A binder aimed at this site on a DUF192 domain-containing protein from Coriobacteriaceae had to cover mixed chemistry. Prolines, leucines and a phenylalanine offered nonpolar surface across strands and loops, but close by lay a glutamate and an arginine, whose charges are costly to remove from water.

Target sequence: MSFKYDIPCVATTRSGAEVPLSLRAAKTFRDKAIGYMGARSIAKFCGTVYSRGRSFHTLFMRIPVDVCWIGRFDPSNQSWPVVSLDASVAPWRILFAPRGAVGGIEVAPGTFTESDRPLLIRRLD

Starting nanobody sequence: QVQLVESGGGLVQPGGSLRLSCAASRSIPSSDLVGWYRQAPGKERESVASHYSSRNIYYADSVKGRFTISRDNAKNTVYLQMNSLKPEDTAVYYCTTFNFKKAEYSWGQGTQVTVSS

A model of the two together, with the target as the first chain:
């Protein structure tokens, strides 16, 4: 694993289940443009948060991803509200943020289901 | 690799109490999630309690107010105090840890809890 996943988080789903996640922040424009290009896998429970971005692409990816569209970080709750989930987004797609989303969190495919999607993702640090 | 061994399960009458223990083979970092899951026959495994810190503890609605998770880092042990037990609490209970640095769960082998007259 070449990325450092140093942001401990927990997602709360519609059913109330809690899913731990280890995230990394996409900090640079290059990080946002490159994403997981060429990756053969994403470790389960790992992911990348893109705090700002109205579009996302999976060009040149070898694997699908789950995309949690997030709103603005709420520092009073240390959390992102989850606007919607695009499950198992195939490679070679361009997606645009839905209404209310300002960024996204990419995780391994199958981390969430649409029927029990995440509603909130809290930072624990 | 941390190994987890549960104990304290058994047969108890409704309304009774049990205290489950989970011994870890090495220290569990204080930043790690520790938790308890259970699985009843024919049902999916469900989260019962999770402990992130003293101020960040989750309980399933079905056990809230009756069960208490705690950890003793000096003894590398996680506890589940189960009070006011009901027949629907009958299940195999599994201790878990989640290491955020590695993004990995560790699981125990489970201990049977049976609540029956």
């Amino acid at each position: 694993m070449s990325f450092k996943y140093d942001i401990p988080c927990v997602a709360t789903t519609r059913s109330g289940a809690e899913v731990p996640l280890s995230l990394r922040a996409a900090k640079t424009f290059r990080d946002k443009a490159i994403g997981y290009m060429g990756a053969r896998s994403i470790a389960k429970f790992c992911g990348t948060v893109y705090s700002r971005g109205r579009s996302f692409h999976t060009l040149f990816m070898r694997i699908p991803v789950d995309v949690c569209w997030i709103g603005r970080f709420d520092p009073s709750n240390q959390s992102w509200p989850v606007v919607s989930l695009d499950a198992s987004v195939a490679p070679w797609r361009i997606l645009f943020a839905p209404r209310g989303a300002v960024g996204g969190i990419e995780v391994a495919p199958g981390t969430f289901t649409e029927s029990d999607r995440p509603l909130l993702i809290r930072r624990l640090d | 690799q941390v190994q987890l061994v549960e104990s304290g399960g058994g047969l108890v009458q409704p309304g009774g109490s049990l205290r489950l223990s989970c011994a870890a083979s090495r220290s569990i970092p204080s930043s790690d999630l520790v938790g308890w899951y259970r699985q009843a026959p024919g049902k999916e495994r469900e989260s019962v309690a999770s402990h992130y810190s003293s101020r960040n503890i989750y309980y399933a609605d079905s056990v809230k107010g009756r069960f208490t998770i705690s950890r003793d880092n000096a003894k590398n042990t996680v506890y589940l105090q189960m009070n006011s037990l009901k027949p629907e609490d009958t299940a195999v209970y599994y201790c878990t840890t989640f290491n955020f640095k590695k993004a990995e769960y560790s699981w125990g082998q489970g201990t049977q809890v049976t609540v029956s007259s």

Every structure and binding outcome here came from computation rather than experiment. Residues are numbered sequentially along each chain, not by an antibody scheme.

In the starting model, the binder's CDR2 loop set Tyr52 against target Val10 and Leu124, with a hydrogen bond to Glu18. Binder Tyr58 also rested on Glu18, and Asn56 hydrogen-bonded to target Arg122. From CDR3, Phe100 covered target Pro8, Pro20, Leu21 and Leu124, its backbone bonding to Ser22. Binder Phe98 and Tyr105 both met target Pro20 and Phe45, while Ala103 touched Phe45 and Leu33 of CDR1 touched Pro20. This design was the first lead, and all substitutions were made in the binder.

The first step changed tyrosine 52 to valine and tyrosine 58 to aspartate; the variant was predicted to bind far less strongly than the current lead. No reliable docking emerged. Valine could not supply the hydrogen bond to target Glu18, and aspartate may have repelled that residue.

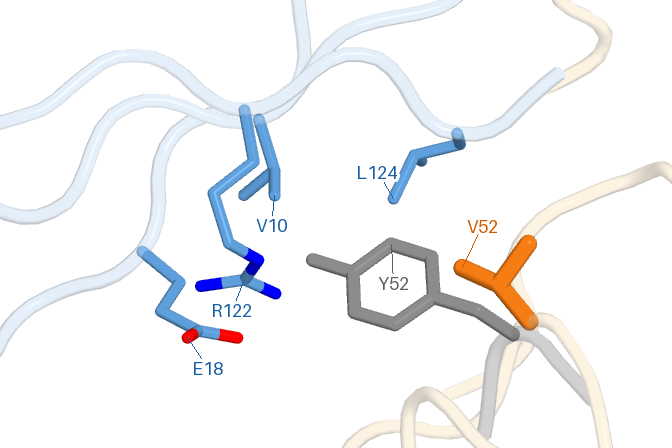
Tyrosine 52 to valine, overlaid on the earlier pose near target Val10, Glu18 and Leu124, with the old side chain gray, the new one orange and target residues blue. Throughout, dashed lines are the polar contacts of just the one model drawn; the text counts only contacts that most of the models share.

With asparagine 56 to glycine and phenylalanine 98 to leucine, predicted binding was far looser. The variant could not be placed with confidence. Glycine removed the side chain that had bonded to target Arg122, and leucine lacked the flat face that had met Pro20 and Phe45; either could have mattered.

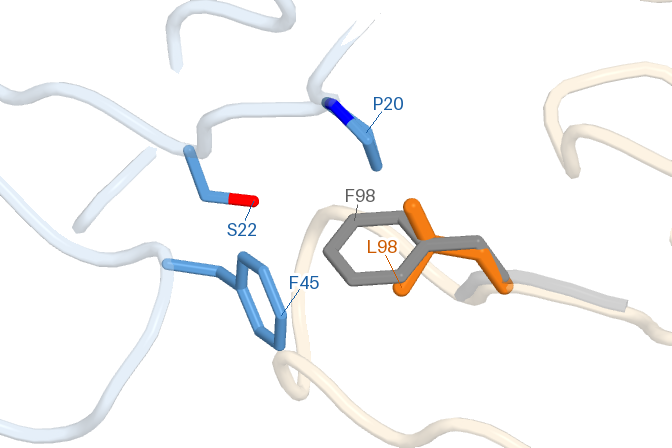
Phenylalanine 98 to leucine, overlaid on the earlier pose near target Pro20 and Phe45.

After tyrosine 52 to alanine and phenylalanine 100 to tryptophan, the binder showed a large predicted loss in affinity. Its position was uncertain, but alanine probably fell short of target Val10 and Leu124, while tryptophan may have crowded Pro8 and Leu21.

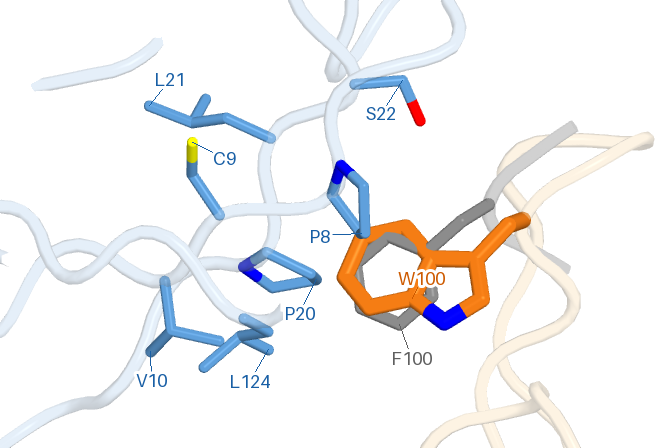
Phenylalanine 100 to tryptophan, with target Pro8, Pro20, Leu21 and Leu124.

Phenylalanine 100 to leucine was assessed alone, and the variant was expected to bind far less strongly than the current lead. It found no dependable pose. Since leucine is also nonpolar, the hollow formed by target Pro8, Pro20, Leu21 and Leu124 apparently required shape as well as hydrophobicity.

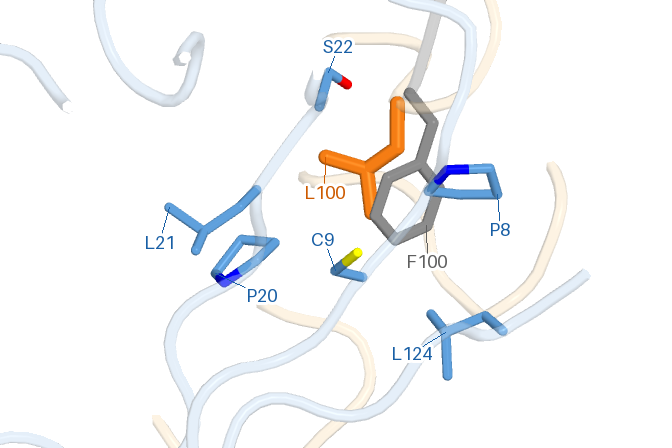
Phenylalanine 100 to leucine, with target Pro8, Pro20, Leu21 and Leu124.

For tyrosine 52 to leucine with tyrosine 58 to valine, modelled binding was looser. The docking was again unresolved. Both rings that had met target Glu18 were gone, and branched aliphatic groups may have covered this stretch of strand less well.

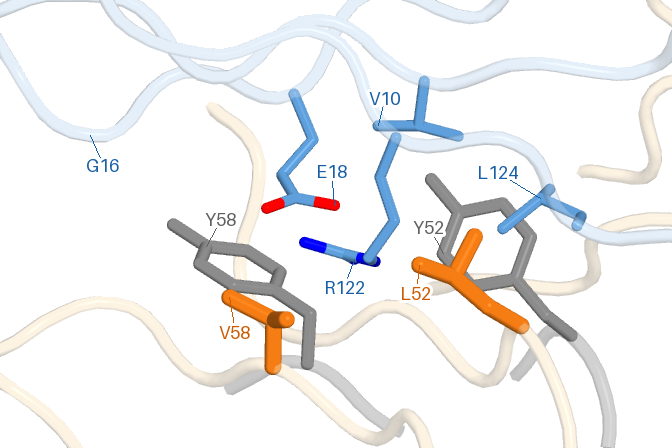
Tyrosine 52 to leucine and tyrosine 58 to valine, with target Val10, Glu18 and Leu124.

Phenylalanine 98 to tyrosine brought a large drop in predicted affinity. One added hydroxyl left the complex without a trustworthy arrangement, suggesting that the ring lying on target Pro20 and Phe45 had no room, or no hydrogen-bond partner, for a polar tip.

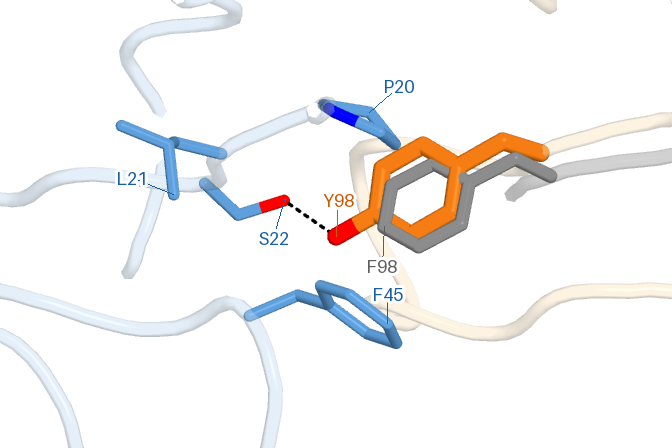
Phenylalanine 98 to tyrosine, with target Pro20, Ser22 and Phe45.

The variant combining asparagine 56 to serine and phenylalanine 100 to tyrosine was predicted to bind less strongly than the current lead. Its contacts could not be assigned. Serine may have been too short for target Arg122, or the tyrosine hydroxyl unwelcome among the prolines and leucines.

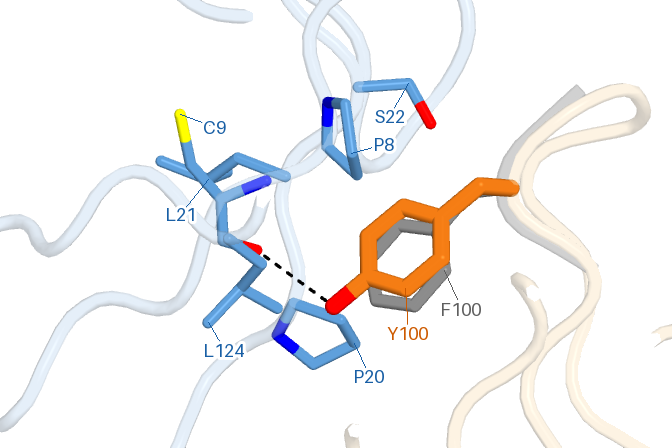
Phenylalanine 100 to tyrosine, with target Pro8, Pro20, Leu21 and Leu124.

With tyrosine 58 to phenylalanine, the binder was predicted to hold the target more tightly. The ring still rested on target Glu18, but its neighbours adjusted. Binder Asn56 gained contact with target Leu124 and a hydrogen bond to its backbone. Binder Tyr52 exchanged Val10 for Pro8 and lost its bond to Glu18, while Leu33 left Pro20. Removing the hydroxyl may have let CDR2 settle toward Leu124. This variant became the current lead.

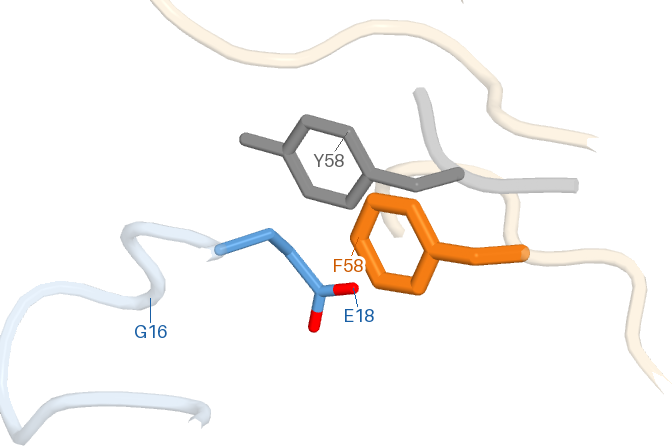
Tyrosine 58 to phenylalanine, with target Gly16 and Glu18.

After asparagine 56 to glutamate and phenylalanine 100 to tyrosine, computed affinity fell far below that of the current lead. No convincing complex formed. Glutamate might have paired with target Arg122, but unlike asparagine it could not donate a hydrogen bond, and position 100 again brought a hydroxyl to a nonpolar patch.

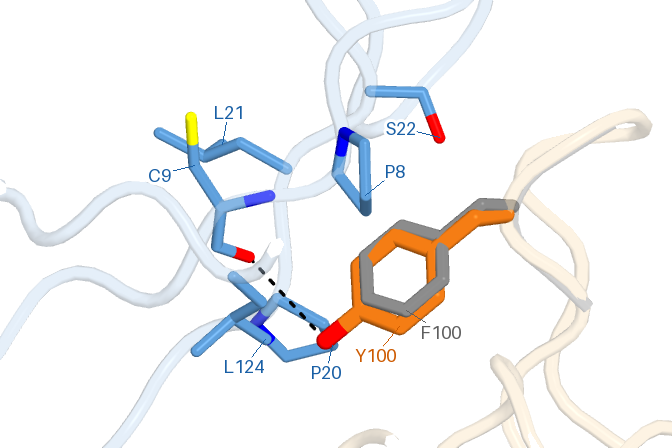
Phenylalanine 100 to tyrosine, with target Pro8, Leu21, Ser22 and Leu124.

The next step made tyrosine 52 to glutamine and phenylalanine 58 to tyrosine; this variant was expected to bind less strongly. Glutamine kept contact with target Leu124 but lost Pro8. The restored tyrosine lay on Glu18 and hydrogen-bonded to Arg122, yet that added bond did not secure a better result for the pair.

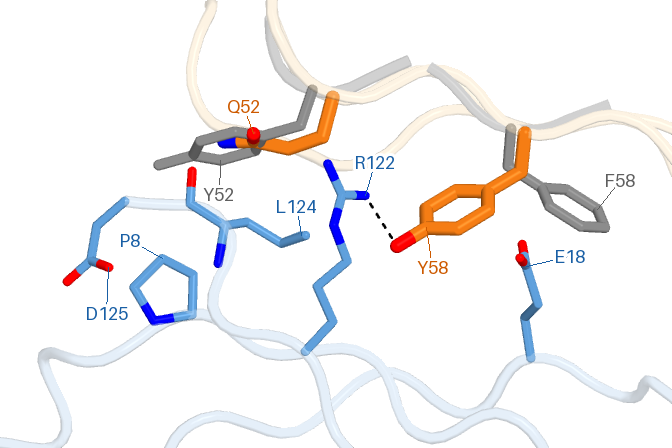
Tyrosine 52 to glutamine and phenylalanine 58 to tyrosine, with target Pro8, Glu18, Arg122 and Leu124.

As for aspartate 32 to tyrosine with serine 53 to asparagine, predicted binding was tighter. Position 32, in CDR1, made no lasting target contact before or after, and Asn53 only grazed target Leu124. Binder Phe58, however, now reached Arg122 and Leu124 as well, while Tyr52 left Pro8. The benefit may have been indirect, through the seating of CDR2, and could not be credited to either substitution alone. Both were carried forward with Phe58 as the current lead.

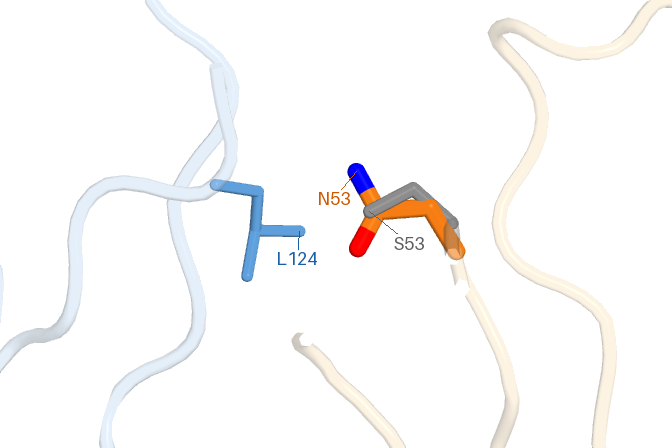
Serine 53 to asparagine, with target Leu124.

After phenylalanine 98 to leucine and tyrosine 105 to phenylalanine, the binder showed a large predicted loss in affinity. The pose became uncertain. Both residues had lain on target Pro20 and Phe45; losing the ring at 98 was a plausible cause, although the hydroxyl at 105 was never examined separately.

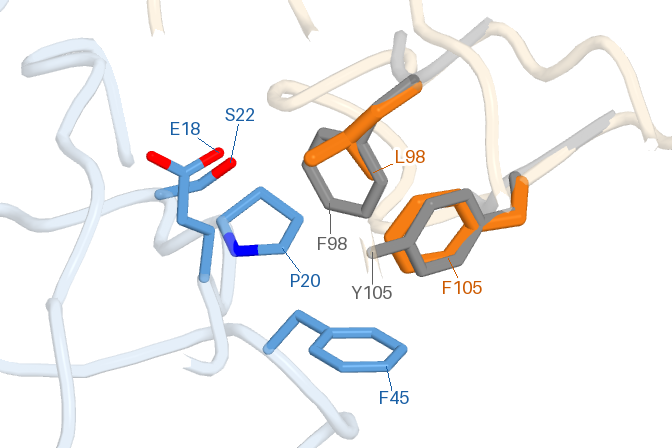
Phenylalanine 98 to leucine and tyrosine 105 to phenylalanine, overlaid on the earlier pose near target Pro20 and Phe45.

Asparagine 56 to serine with phenylalanine 98 to tryptophan gave a variant predicted to bind far less strongly than the current lead. Both new residues kept their predecessors' contacts, serine with target Leu124 and tryptophan with Pro20 and Phe45. Binder Tyr105 lost Phe45, perhaps displaced by the larger ring, while Tyr52 gained Pro8 and Phe100 packed against Ser22. These modest shifts did not explain so large a decline.

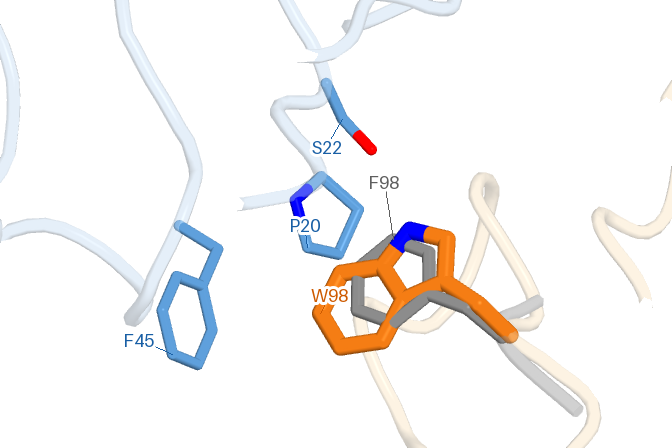
Phenylalanine 98 to tryptophan, with target Pro20, Ser22 and Phe45.

With asparagine 56 to tyrosine and phenylalanine 100 to valine, modelled binding was far looser. No secure placement was found. Tyrosine may have been too bulky beside the backbone of target Leu124, and valine too small to span Pro8, Pro20 and Leu21.

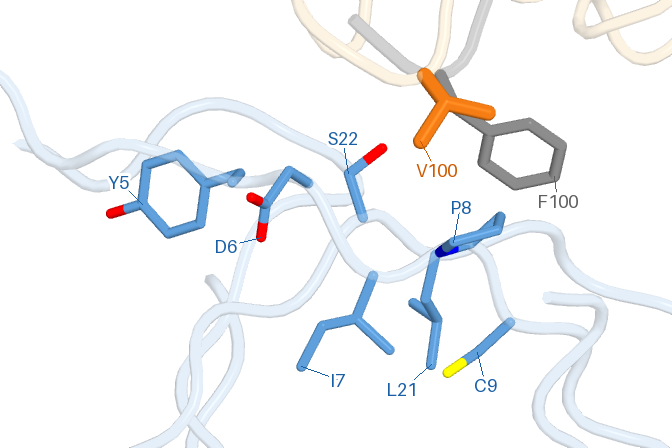
Phenylalanine 100 to valine, with target Pro8, Leu21 and Ser22.

Phenylalanine 58 to isoleucine and phenylalanine 98 to leucine together produced a steep loss in predicted affinity. The docking was undetermined, but each half of the interface had surrendered a ring, one over target Glu18, Arg122 and Leu124, the other over Pro20 and Phe45.

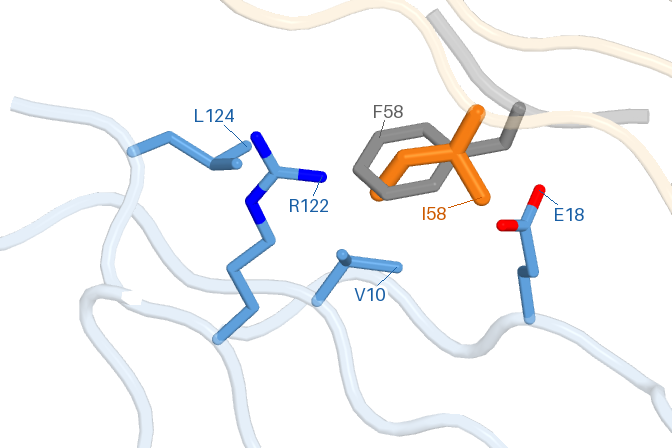
Phenylalanine 58 to isoleucine, with target Glu18, Arg122 and Leu124.

The variant bearing phenylalanine 98 to valine and alanine 103 to glycine was computed to bind far less strongly. It had no well-defined pose. Both substitutions removed carbon that had touched target Phe45, and glycine may also have made CDR3 more flexible.

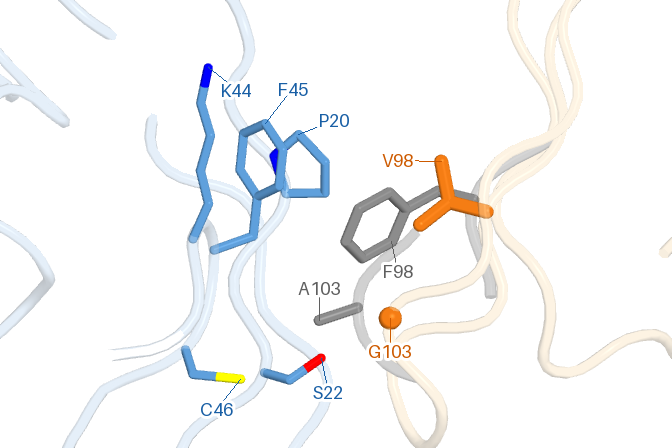
Phenylalanine 98 to valine and alanine 103 to glycine, overlaid on the earlier pose near target Pro20 and Phe45.

For phenylalanine 58 to tyrosine with tyrosine 105 to lysine, predicted binding was looser than for the current lead. Tyr58 stayed on target Glu18 and bonded to the backbone of Gly16, but gave up Arg122 and Leu124. Lys105 merely brushed Pro20 and lost Phe45. The new hydrogen bond apparently did not repay the lost packing.

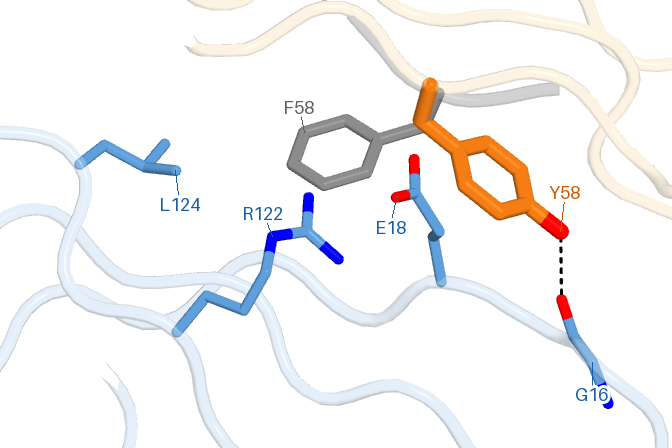
Phenylalanine 58 to tyrosine, with target Gly16, Glu18, Arg122 and Leu124.

The best design overall combined tyrosine 58 to phenylalanine, aspartate 32 to tyrosine and serine 53 to asparagine. It was predicted to bind far more strongly than the starting nanobody, although its modelled interface carried only moderate confidence.

Final sequence: QVQLVESGGGLVQPGGSLRLSCAASRSIPSSYLVGWYRQAPGKERESVASHYNSRNIFYADSVKGRFTISRDNAKNTVYLQMNSLKPEDTAVYYCTTFNFKKAEYSWGQGTQVTVSS

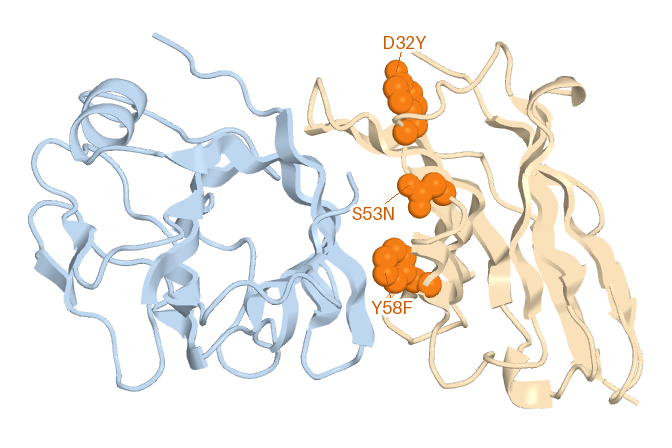
The final complex, with the target pale blue, the binder pale orange and side chains that differ from the start as orange spheres.

The predictions favored three phenylalanines on the binder: Phe100 among target Pro8, Pro20, Leu21 and Leu124, Phe98 on Pro20 and Phe45, and Phe58 across Glu18, Arg122 and Leu124. Around them, they favored keeping Tyr52 and Asn56 against target Leu124, and Ala103 and Tyr105 against Phe45, although these positions were only varied in pairs. The same caution applied to adding Tyr32 and Asn53. Hydrogen bonds ran from binder Ser50 to Glu18, from Asn56 to the Leu124 backbone, and from the Phe100 backbone to Ser22. What the predictions disfavored was exchanging the interface rings for aliphatic side chains, enlarging them to tryptophan at 98 or 100, or adding a hydroxyl to any of the three phenylalanines.